The surface this nanobody covers is a group of helices and adjoining loops, where leucines lie among polar and charged side chains. It belongs to a HEAT repeat domain-containing protein from Bacteroidales. All structures and binding outcomes here are computed predictions, not measurements.

Target sequence: MIHQLNHRLSQSDIHELCALTQGGRNNSLKEKLYQLTLDDDRRVAVNALWTFTHFATADNEWLYAKHDQLIDRCLKEEDATKLRLMLNLLLRQPYTEEDIRTDFIDYCLMRLTDPKSPCAVRAQCIKLAYEQMKYWPELLNELRQTLEMISCEPLSPGLRSAWRQVMKKV

Starting nanobody: EVQLVESGGGLVQPGGSLRLSCAASGGTISGSLVGWFRQAPGKEREFVAAIFVSDSSIAYADSVKGRFTISADNSKNTAYLQMNSLKPEDTAVYYCAKFDFRGTFDWGQGTLVTVSS

Structure prediction before any mutation:
């Protein structure tokens, strides 16, 4: 089926799409692209999110204004691919002491300890929990204990890598 | 099968104007992101301008902003790049590209623009 053959963007395609949507200093295309991440057509939403995950650092700063909105979306998102892509966007955000979201911390702790969650999502949640909790030693202590609880699992390579990286810091 | 055919390139003196066209066939530009790239000899291809045809959201590269205007005409299934105040550094092969967020990316074969005294 032709539409199924066209579902996947190549890395070359995504690079060119990033060039088109990053544009110059005019951000009207970035706002349009963000609205497409909310599109009812799953393919449109996924491709728009995937495009944002490839933005250069300078252009990615535009998304910092969407920080809380992206968190709110993650808390409600049922599509595994959209969730993974939005968590990637959140990993590219700065985190200050004032950015703490206790609802998002609870979410990340729930997902990282749930063996039924996709391994990529669990790995992202380990990293994001750290980013949320890193300014409070008592929270870091809780994160370390939570990570110790999953240490006996046969962790996938990506999940194990995230686990090791964060354990060095807690 | 979507085909994009660029036209309107040519030789022009500095300060002159050209209008490039990108005519689509085998599919519609409606609902698409349409853009122009250019590649000068020995250089990397670079972004010039883009338009979401459905709502006319537009972006330009800083180097062309204020001199170039992108537009689209759905009834002719054609996108345009009006290039004013042309400079020698605008010399390049100009490529049209069309992206449907369902996952298809289409390119034209390019049209040469030469800005020379």
């Amino acid at each position: 089926m032709i539409h199924q053959l066209n579902h996947r963007l190549s890395q070359s395609d995504i690079h060119e799409l990033c060039a088109l949507t990053q544009g110059g200093r005019n951000n009207s295309l970035k706002e349009k692209l963000y609205q497409l991440t909310l599109d009812d057509d799953r393919r449109v939403a996924v491709n728009a999110l995937w495009t944002f995950t490839h933005f250069a650092t300078a252009d990615n700063e535009w998304l910092y204004a969407k920080h809380d909105q992206l968190i709110d979306r993650c808390l409600k998102e049922e599509d595994a691919t959209k969730l993974r892509l939005m968590l990637n966007l959140l990993l590219r955000q700065p985190y200050t002491e004032e950015d703490i979201r206790t609802d998002f911390i609870d979410y990340c702790l729930m997902r990282l300890t749930d063996p039924k969650s996709p391994c990529a999502v669990r790995a992202q949640c380990i990293k994001l929990a750290y980013e949320q909790m890193k300014y409070w030693p008592e929270l870091l202590n809780e994160l370390r204990q939570t990570l110790e609880m999953i240490s006996c699992e046969p962790l996938s390579p990506g999940l194990r890598s995230a686990w090791r990286q964060v354990m060095k810091k807690v | 099968e979507v085909q994009l055919v660029e036209s309107g390139g040519g030789l022009v003196q500095p300060g002159g104007s050209l209008r490039l066209s990108c005519a689509a066939s085998g599919g519609t530009i409606s609902g698409s992101l349409v853009g122009w790239f250019r590649q000068a000899p020995g250089k990397e291809r670079e972004f010039v301008a883009a338009i979401f045809v459905s709502d006319s959201s537009i972006a330009y590269a800083d180097s062309v902003k204020g001199r170039f205007t992108i537009s689209a005409d759905n009834s002719k299934n054609t996108a345009y790049l009006q290039m004013n105040s042309l400079k020698p550094e605008d010399t390049a092969v100009y490529y049209c590209a069309k992206f449907d967020f369902r996952g298809t990316f289409d390119w034209g074969q390019g049209t040469l623009v030469t800005v020379s005294s």

Residues are numbered sequentially along each chain, not by an antibody scheme. Each candidate mutates the template, meaning the best binder so far, and is compared with it.

Q: Would you expect S57T, in CDR2, to help this binder engage the target?

A: Yes, it is predicted to help, and the candidate becomes the template. Serine rests against target L29, while threonine also reaches S28, plausibly thanks to its extra methyl group. Elsewhere, binder A59 meets target N26 and binder D62 forms a salt bridge with R25, although binder D55 and F101 stop packing against K32 and L17, respectively.

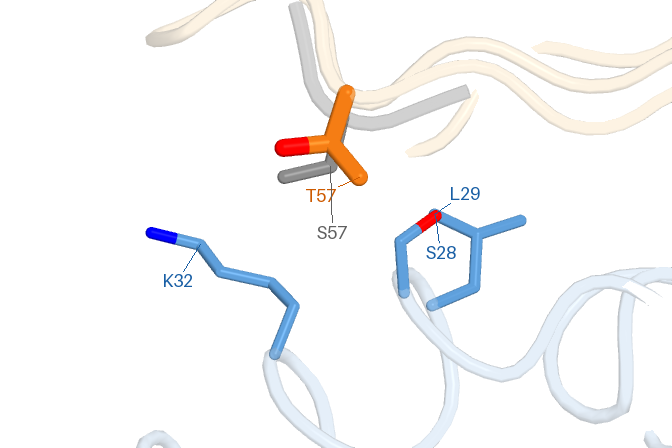
S57T beside target S28, L29 and K32, with the old side chain gray, the new one orange and target residues blue. Only one of the repeated predictions is pictured each time, with dashes for its possible hydrogen bonds; only those that persist from model to model count as bonds in the text.

Q: True or false: with D55G, in CDR2, the binder no longer binds as well as the template.

A: True; predicted binding is far worse. The aspartate forms a salt bridge with target K32, and the glycine candidate has no reliable placement. Losing the charge pair is a likely cause, though glycine may also loosen the loop.

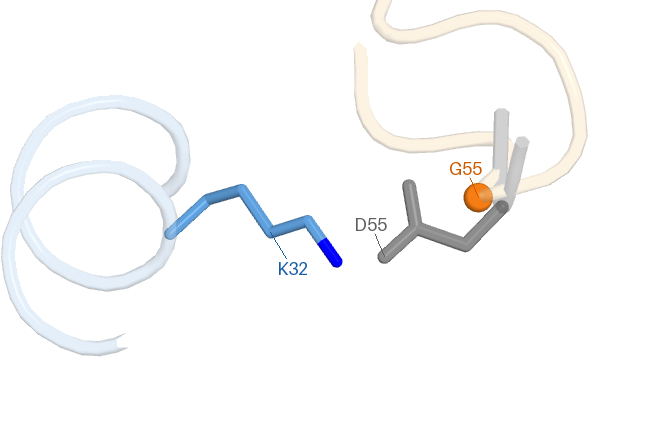
D55G, overlaid on the template's pose, with target K32.

Q: If we introduce F52Y, in CDR2, should we expect the binder to improve?

A: No, expect no meaningful change, so the template stays. Phenylalanine lies against target L29, K32 and L36. Tyrosine keeps K32 and L36 but gives up L29, and binder F101 stops packing on N47. The site appears to tolerate a hydroxyl on the ring.

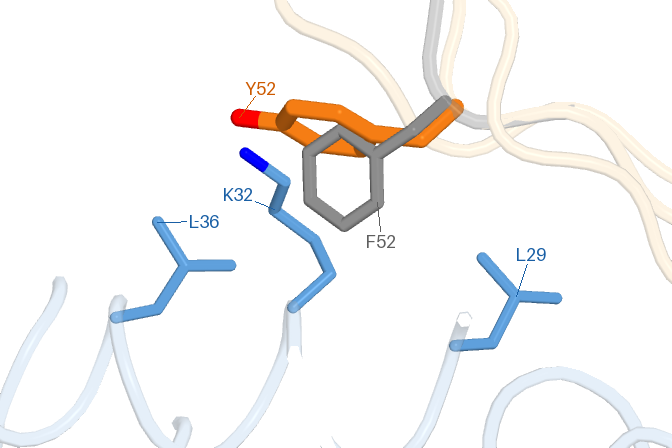
F52Y with target L29, K32 and L36.

Q: Would the binder bind better or worse after L33I in CDR1 together with F101L in CDR3?

A: Far worse, by prediction. Binder position 33 touches target L20 either way. F101 nestles among target L33, L36, V44, N47 and A48, whereas leucine packs only against L36 and V44, keeping the backbone hydrogen bond to N47. An underfilled pocket is a reasonable suspect, but the pair does not separate the two mutations.

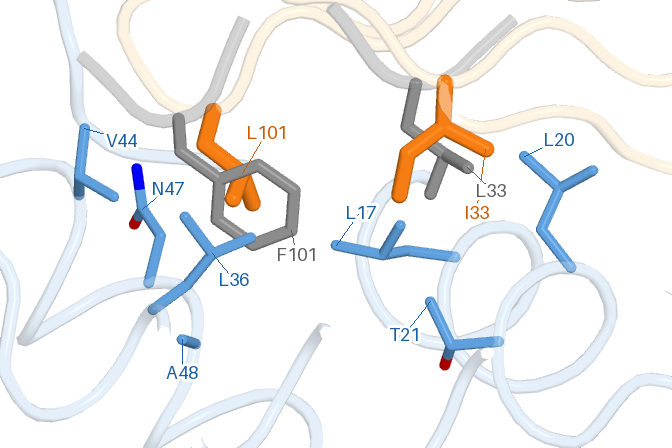
L33I and F101L amid target L17, L20, L36, V44, N47 and A48.

Q: How would you rate G35N in CDR1 plus S54T in CDR2 as a modification to binding?

A: Very harmful, the prediction suggests. In the template, G35 only grazes target L20 and S54 grazes K32, yet the candidate finds no convincing pose. Asparagine may not fit where glycine sat, but such faint contacts cannot show which mutation is responsible.

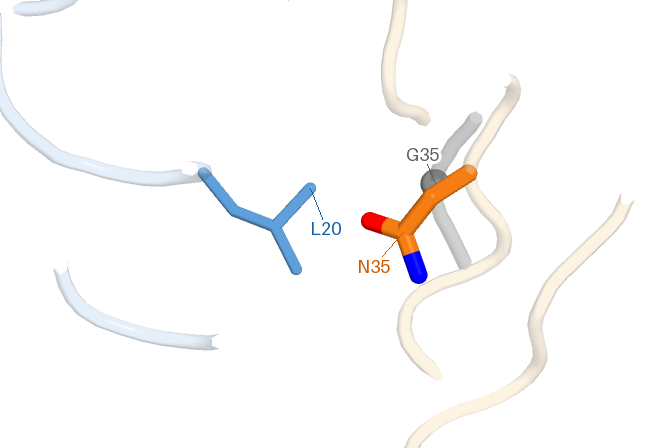
G35N near target L20.

Q: Assuming the R102Y variant, altered in CDR3, were built, would it beat the template at binding?

A: Probably not; it is predicted to fall short. Arginine packs against target R43 despite their like charges. Tyrosine removes that repulsion and touches D41, R43 and V44, which looks attractive, so the contacts do not explain the decline.

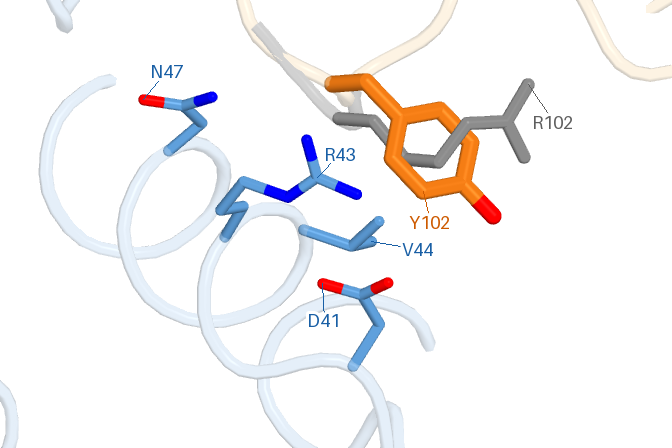
R102Y with target D41, R43, V44 and N47.

Q: Would you expect F52W, in CDR2, to help the binder engage the target?

A: No, predicted engagement is about the same, and the template stays. Like tyrosine, tryptophan holds target K32 and L36 and lets go of L29, while binder F101 regains L17. There seems to be room for a larger ring, but no reward for it.

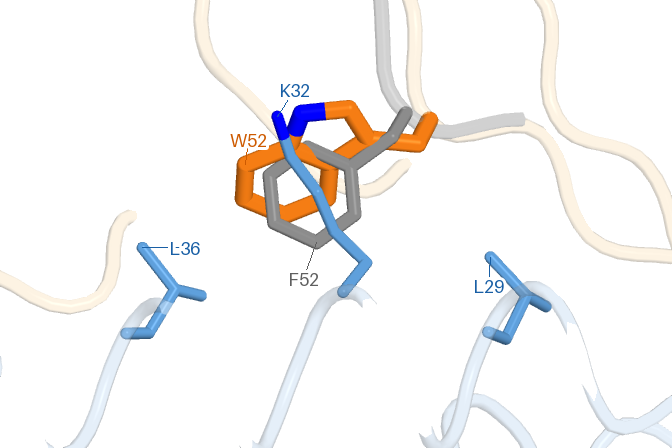
F52W with target L29, K32 and L36.

Q: True or false: with T57N, in CDR2, the binder no longer binds as well as the template.

A: True, it is predicted to bind less well. Asparagine touches target S28 and L29 just as threonine does. Binder F101 picks up L17, but the salt bridge from binder D62 to R25 disappears. Threonine's compact, branched shape may seat this region better than a polar amide does.

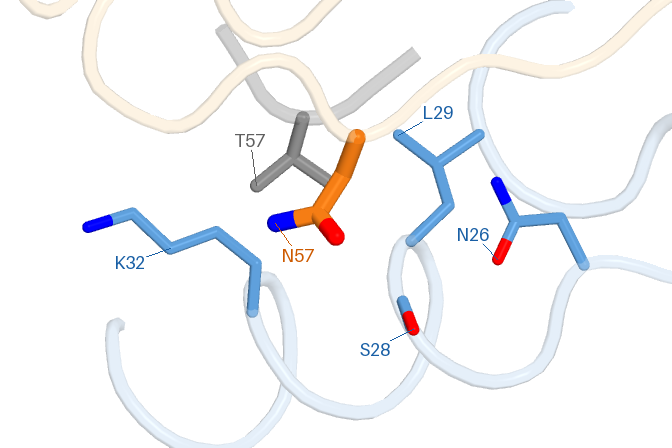
T57N with target N26, S28, L29 and K32.

Q: If we introduce G31R in CDR1 and I58A in CDR2, should we expect the binder to improve?

A: Yes, improvement is expected, and both mutations enter the template. Position 31 has no lasting contact with the target before or after. I58 makes a backbone hydrogen bond to target N26, whereas alanine merely brushes S28 and L29, and binder S54 gains a hydrogen bond to K32. CDR2 may settle differently, but neither mutation can be credited alone.

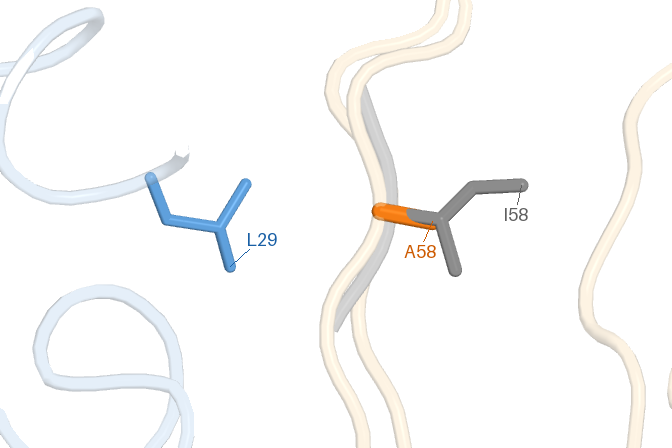
I58A near target L29.

Q: Would the binder bind better or worse after F101Y, in CDR3?

A: Far worse, according to the model. Phenylalanine contacts target L33, L36, V44, N47 and A48, while tyrosine retains only L36 and V44 and loses the backbone hydrogen bond to N47. The binder's S54 bond to K32 and T57 contact with L29 also go. This largely nonpolar pocket probably cannot accommodate the hydroxyl.

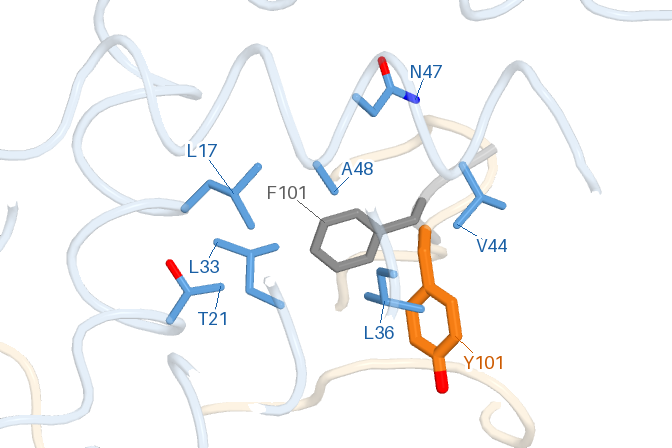
F101Y amid target L17, T21, L33, L36, V44, N47 and A48.

Q: How would you rate F101Y combined with G103V, both in CDR3?

A: Very harmful to predicted binding. In the template, F101 fills its pocket and G103 lightly touches target H7 and N47; with both replaced, no dependable pose emerges. F101Y is already costly alone, so valine evidently offers no rescue, and its own effect is unclear.

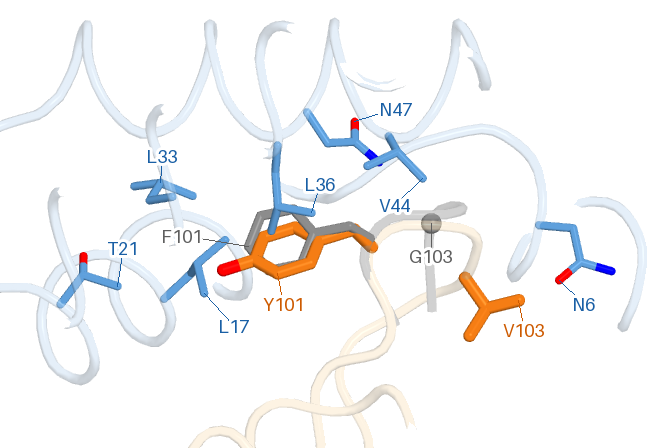
F101Y and G103V near target N6, L17, L33, L36, V44 and N47.

Q: Assuming the A50S variant, altered in CDR2, were built, would it beat the template at binding?

A: Probably not; they are predicted to be even, and alanine stays. Both residues sit against target L20, and serine adds a hydrogen bond to its backbone. That bond may only repay the cost of taking a hydroxyl out of water.

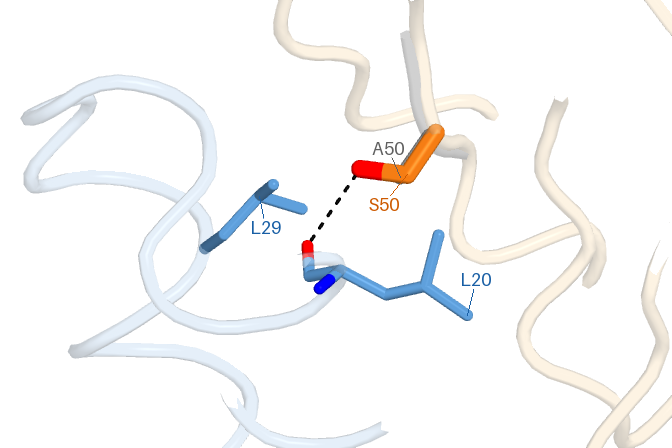
A50S with target L20 and L29.

Q: Would you expect F52S, in CDR2, to help the binder engage the target?

A: No, it is predicted to hinder engagement severely. The ring covers target L29, K32 and L36, while serine scarcely reaches L29 and K32. Since tyrosine and tryptophan are tolerated, a broad aromatic surface seems to be what matters.

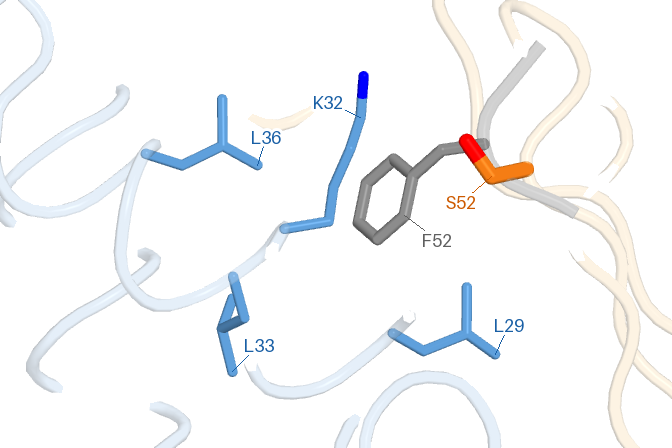
F52S with target L29, K32, L33 and L36.

Q: True or false: with F99V, in CDR3, the binder no longer binds as well as the template.

A: False; it is predicted to bind better, and V99 joins the template. Valine touches target L9 and L17, as phenylalanine does. Binder T57 gains contact with K32, while S54 loses its hydrogen bond there. The smaller side chain may ease crowding, though the contacts alone do not establish that.

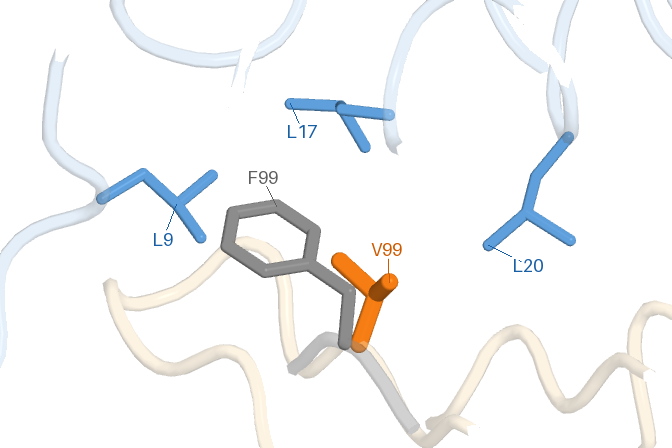
F99V with target L9, L17 and L20.

Q: If we introduce L33K, in the binder's CDR1, should we expect an improvement?

A: No, expect a decline. Leucine packs against target L20, but with lysine the binder is modelled in another pose. There the lysine forms a salt bridge with target E153, hydrogen-bonds to the T113 backbone, lies against M149, I150 and C152, and comes close to the like-charged R122. A charge probably suits the nonpolar patch at L20 poorly.

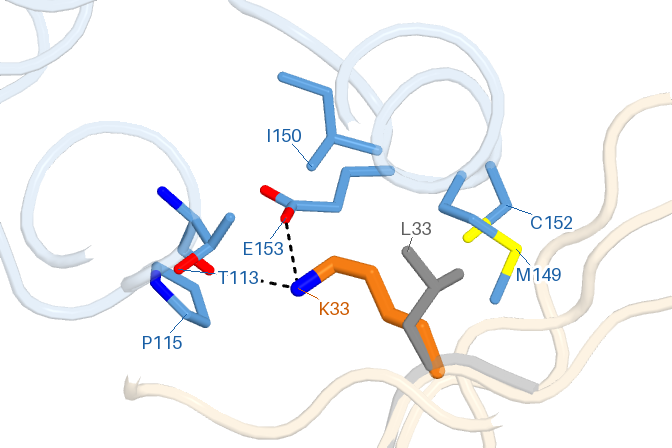
L33K, with the template overlaid on the candidate's pose, near target T113, M149, I150, C152 and E153.

Q: Would the binder bind better or worse after T57S in CDR2 together with F105Y in CDR3?

A: Far worse, the model indicates, with no trustworthy pose. In the template, T57 contacts target S28, L29 and K32, and F105 lies along D13, E16, L17 and L20. Serine undoes an earlier gain, and tyrosine may push a hydroxyl into a snug site, but their shares of the loss are unknown.

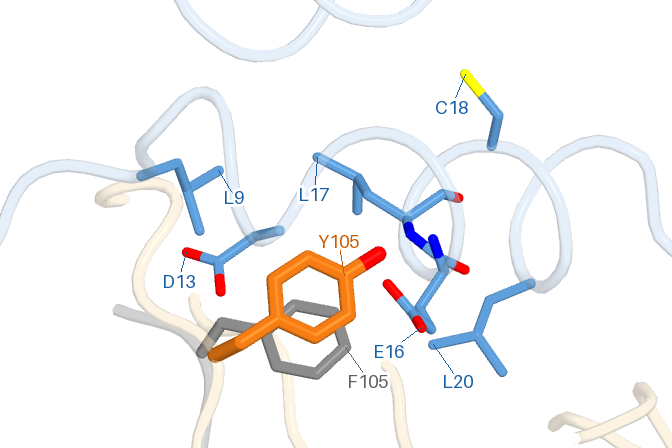
F105Y, overlaid on the template's pose, near target D13, E16, L17 and L20.

Q: How would you rate A58L, in CDR2, as a modification to binding?

A: Most likely neutral by prediction, so alanine is kept. Alanine only skims target S28 and L29, while with leucine the backbone hydrogen-bonds to N26 and S28. Meanwhile binder A50 stops packing against L20, as do D55 and T57 against K32. The gains and losses may cancel.

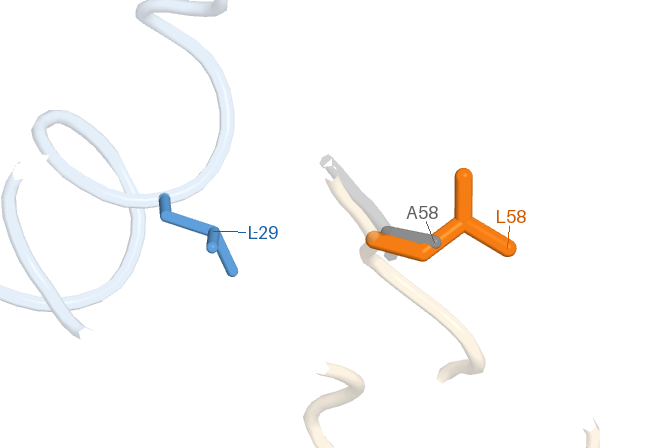
A58L near target L29.

Q: Assuming the F52N variant, altered in CDR2, were built, would it beat the template at binding?

A: Probably not; it is expected to fall short. The ring's contacts with target L29, K32 and L36 vanish, and the binder adopts a different pose, where asparagine just grazes C152 and E153. As with serine, a small polar residue seems unable to replace the ring.

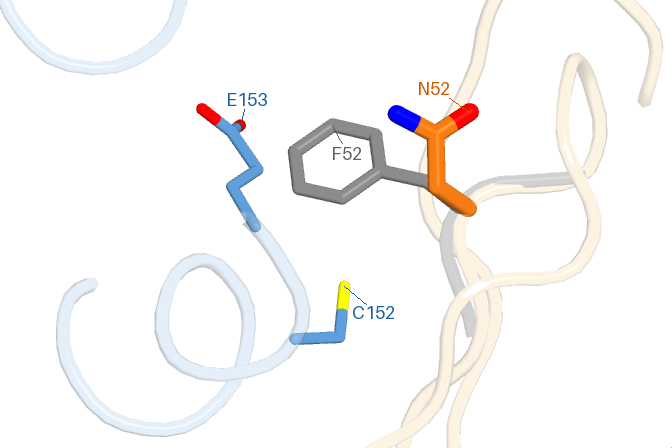
F52N, with the template overlaid on the candidate's pose, near target C152 and E153.

The best design overall carries G31R, S57T, I58A and F99V. It is predicted to bind far better than the starting nanobody, with a confidently modelled interface.

Final nanobody: EVQLVESGGGLVQPGGSLRLSCAASGGTISRSLVGWFRQAPGKEREFVAAIFVSDSTAAYADSVKGRFTISADNSKNTAYLQMNSLKPEDTAVYYCAKVDFRGTFDWGQGTLVTVSS

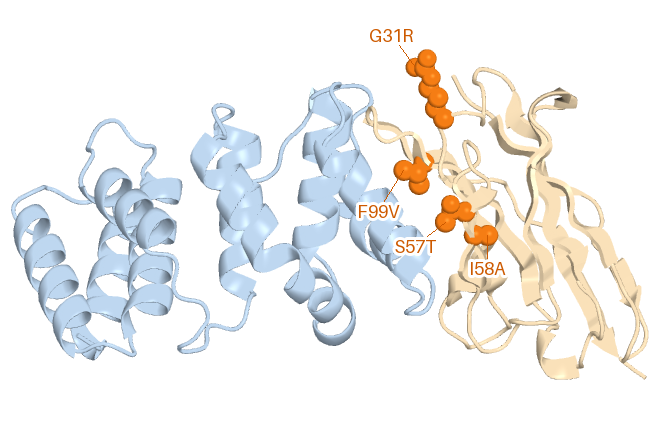
The final complex, with the target pale blue, the binder pale orange and side chains that differ from the start as orange spheres.

For this target, the predictions favor nonpolar packing across the helices, edged by complementary charges. Binder F101 occupies the pocket formed by target L17, L33, L36, V44, N47 and A48, and phenylalanine does best among the residues tried there. Position 52 needs an aromatic ring against target K32 and L36, with phenylalanine, tyrosine and tryptophan about equal. Valine is preferred to phenylalanine at 99, threonine to serine or asparagine at 57, and arginine to tyrosine at 102. D55 is worth keeping opposite target K32.

Binder L33, A50 and F105 surround target L20 together with framework F37 and F47, while framework R45 and W107 meet target E16, though those framework positions are untested. Positions 50 and 58 allow some latitude. The predictions argue against a hydroxyl on the ring at 101, a small polar residue at 52, lysine at binder position 33 and glycine at 55, and against assuming that extra contacts mean tighter binding.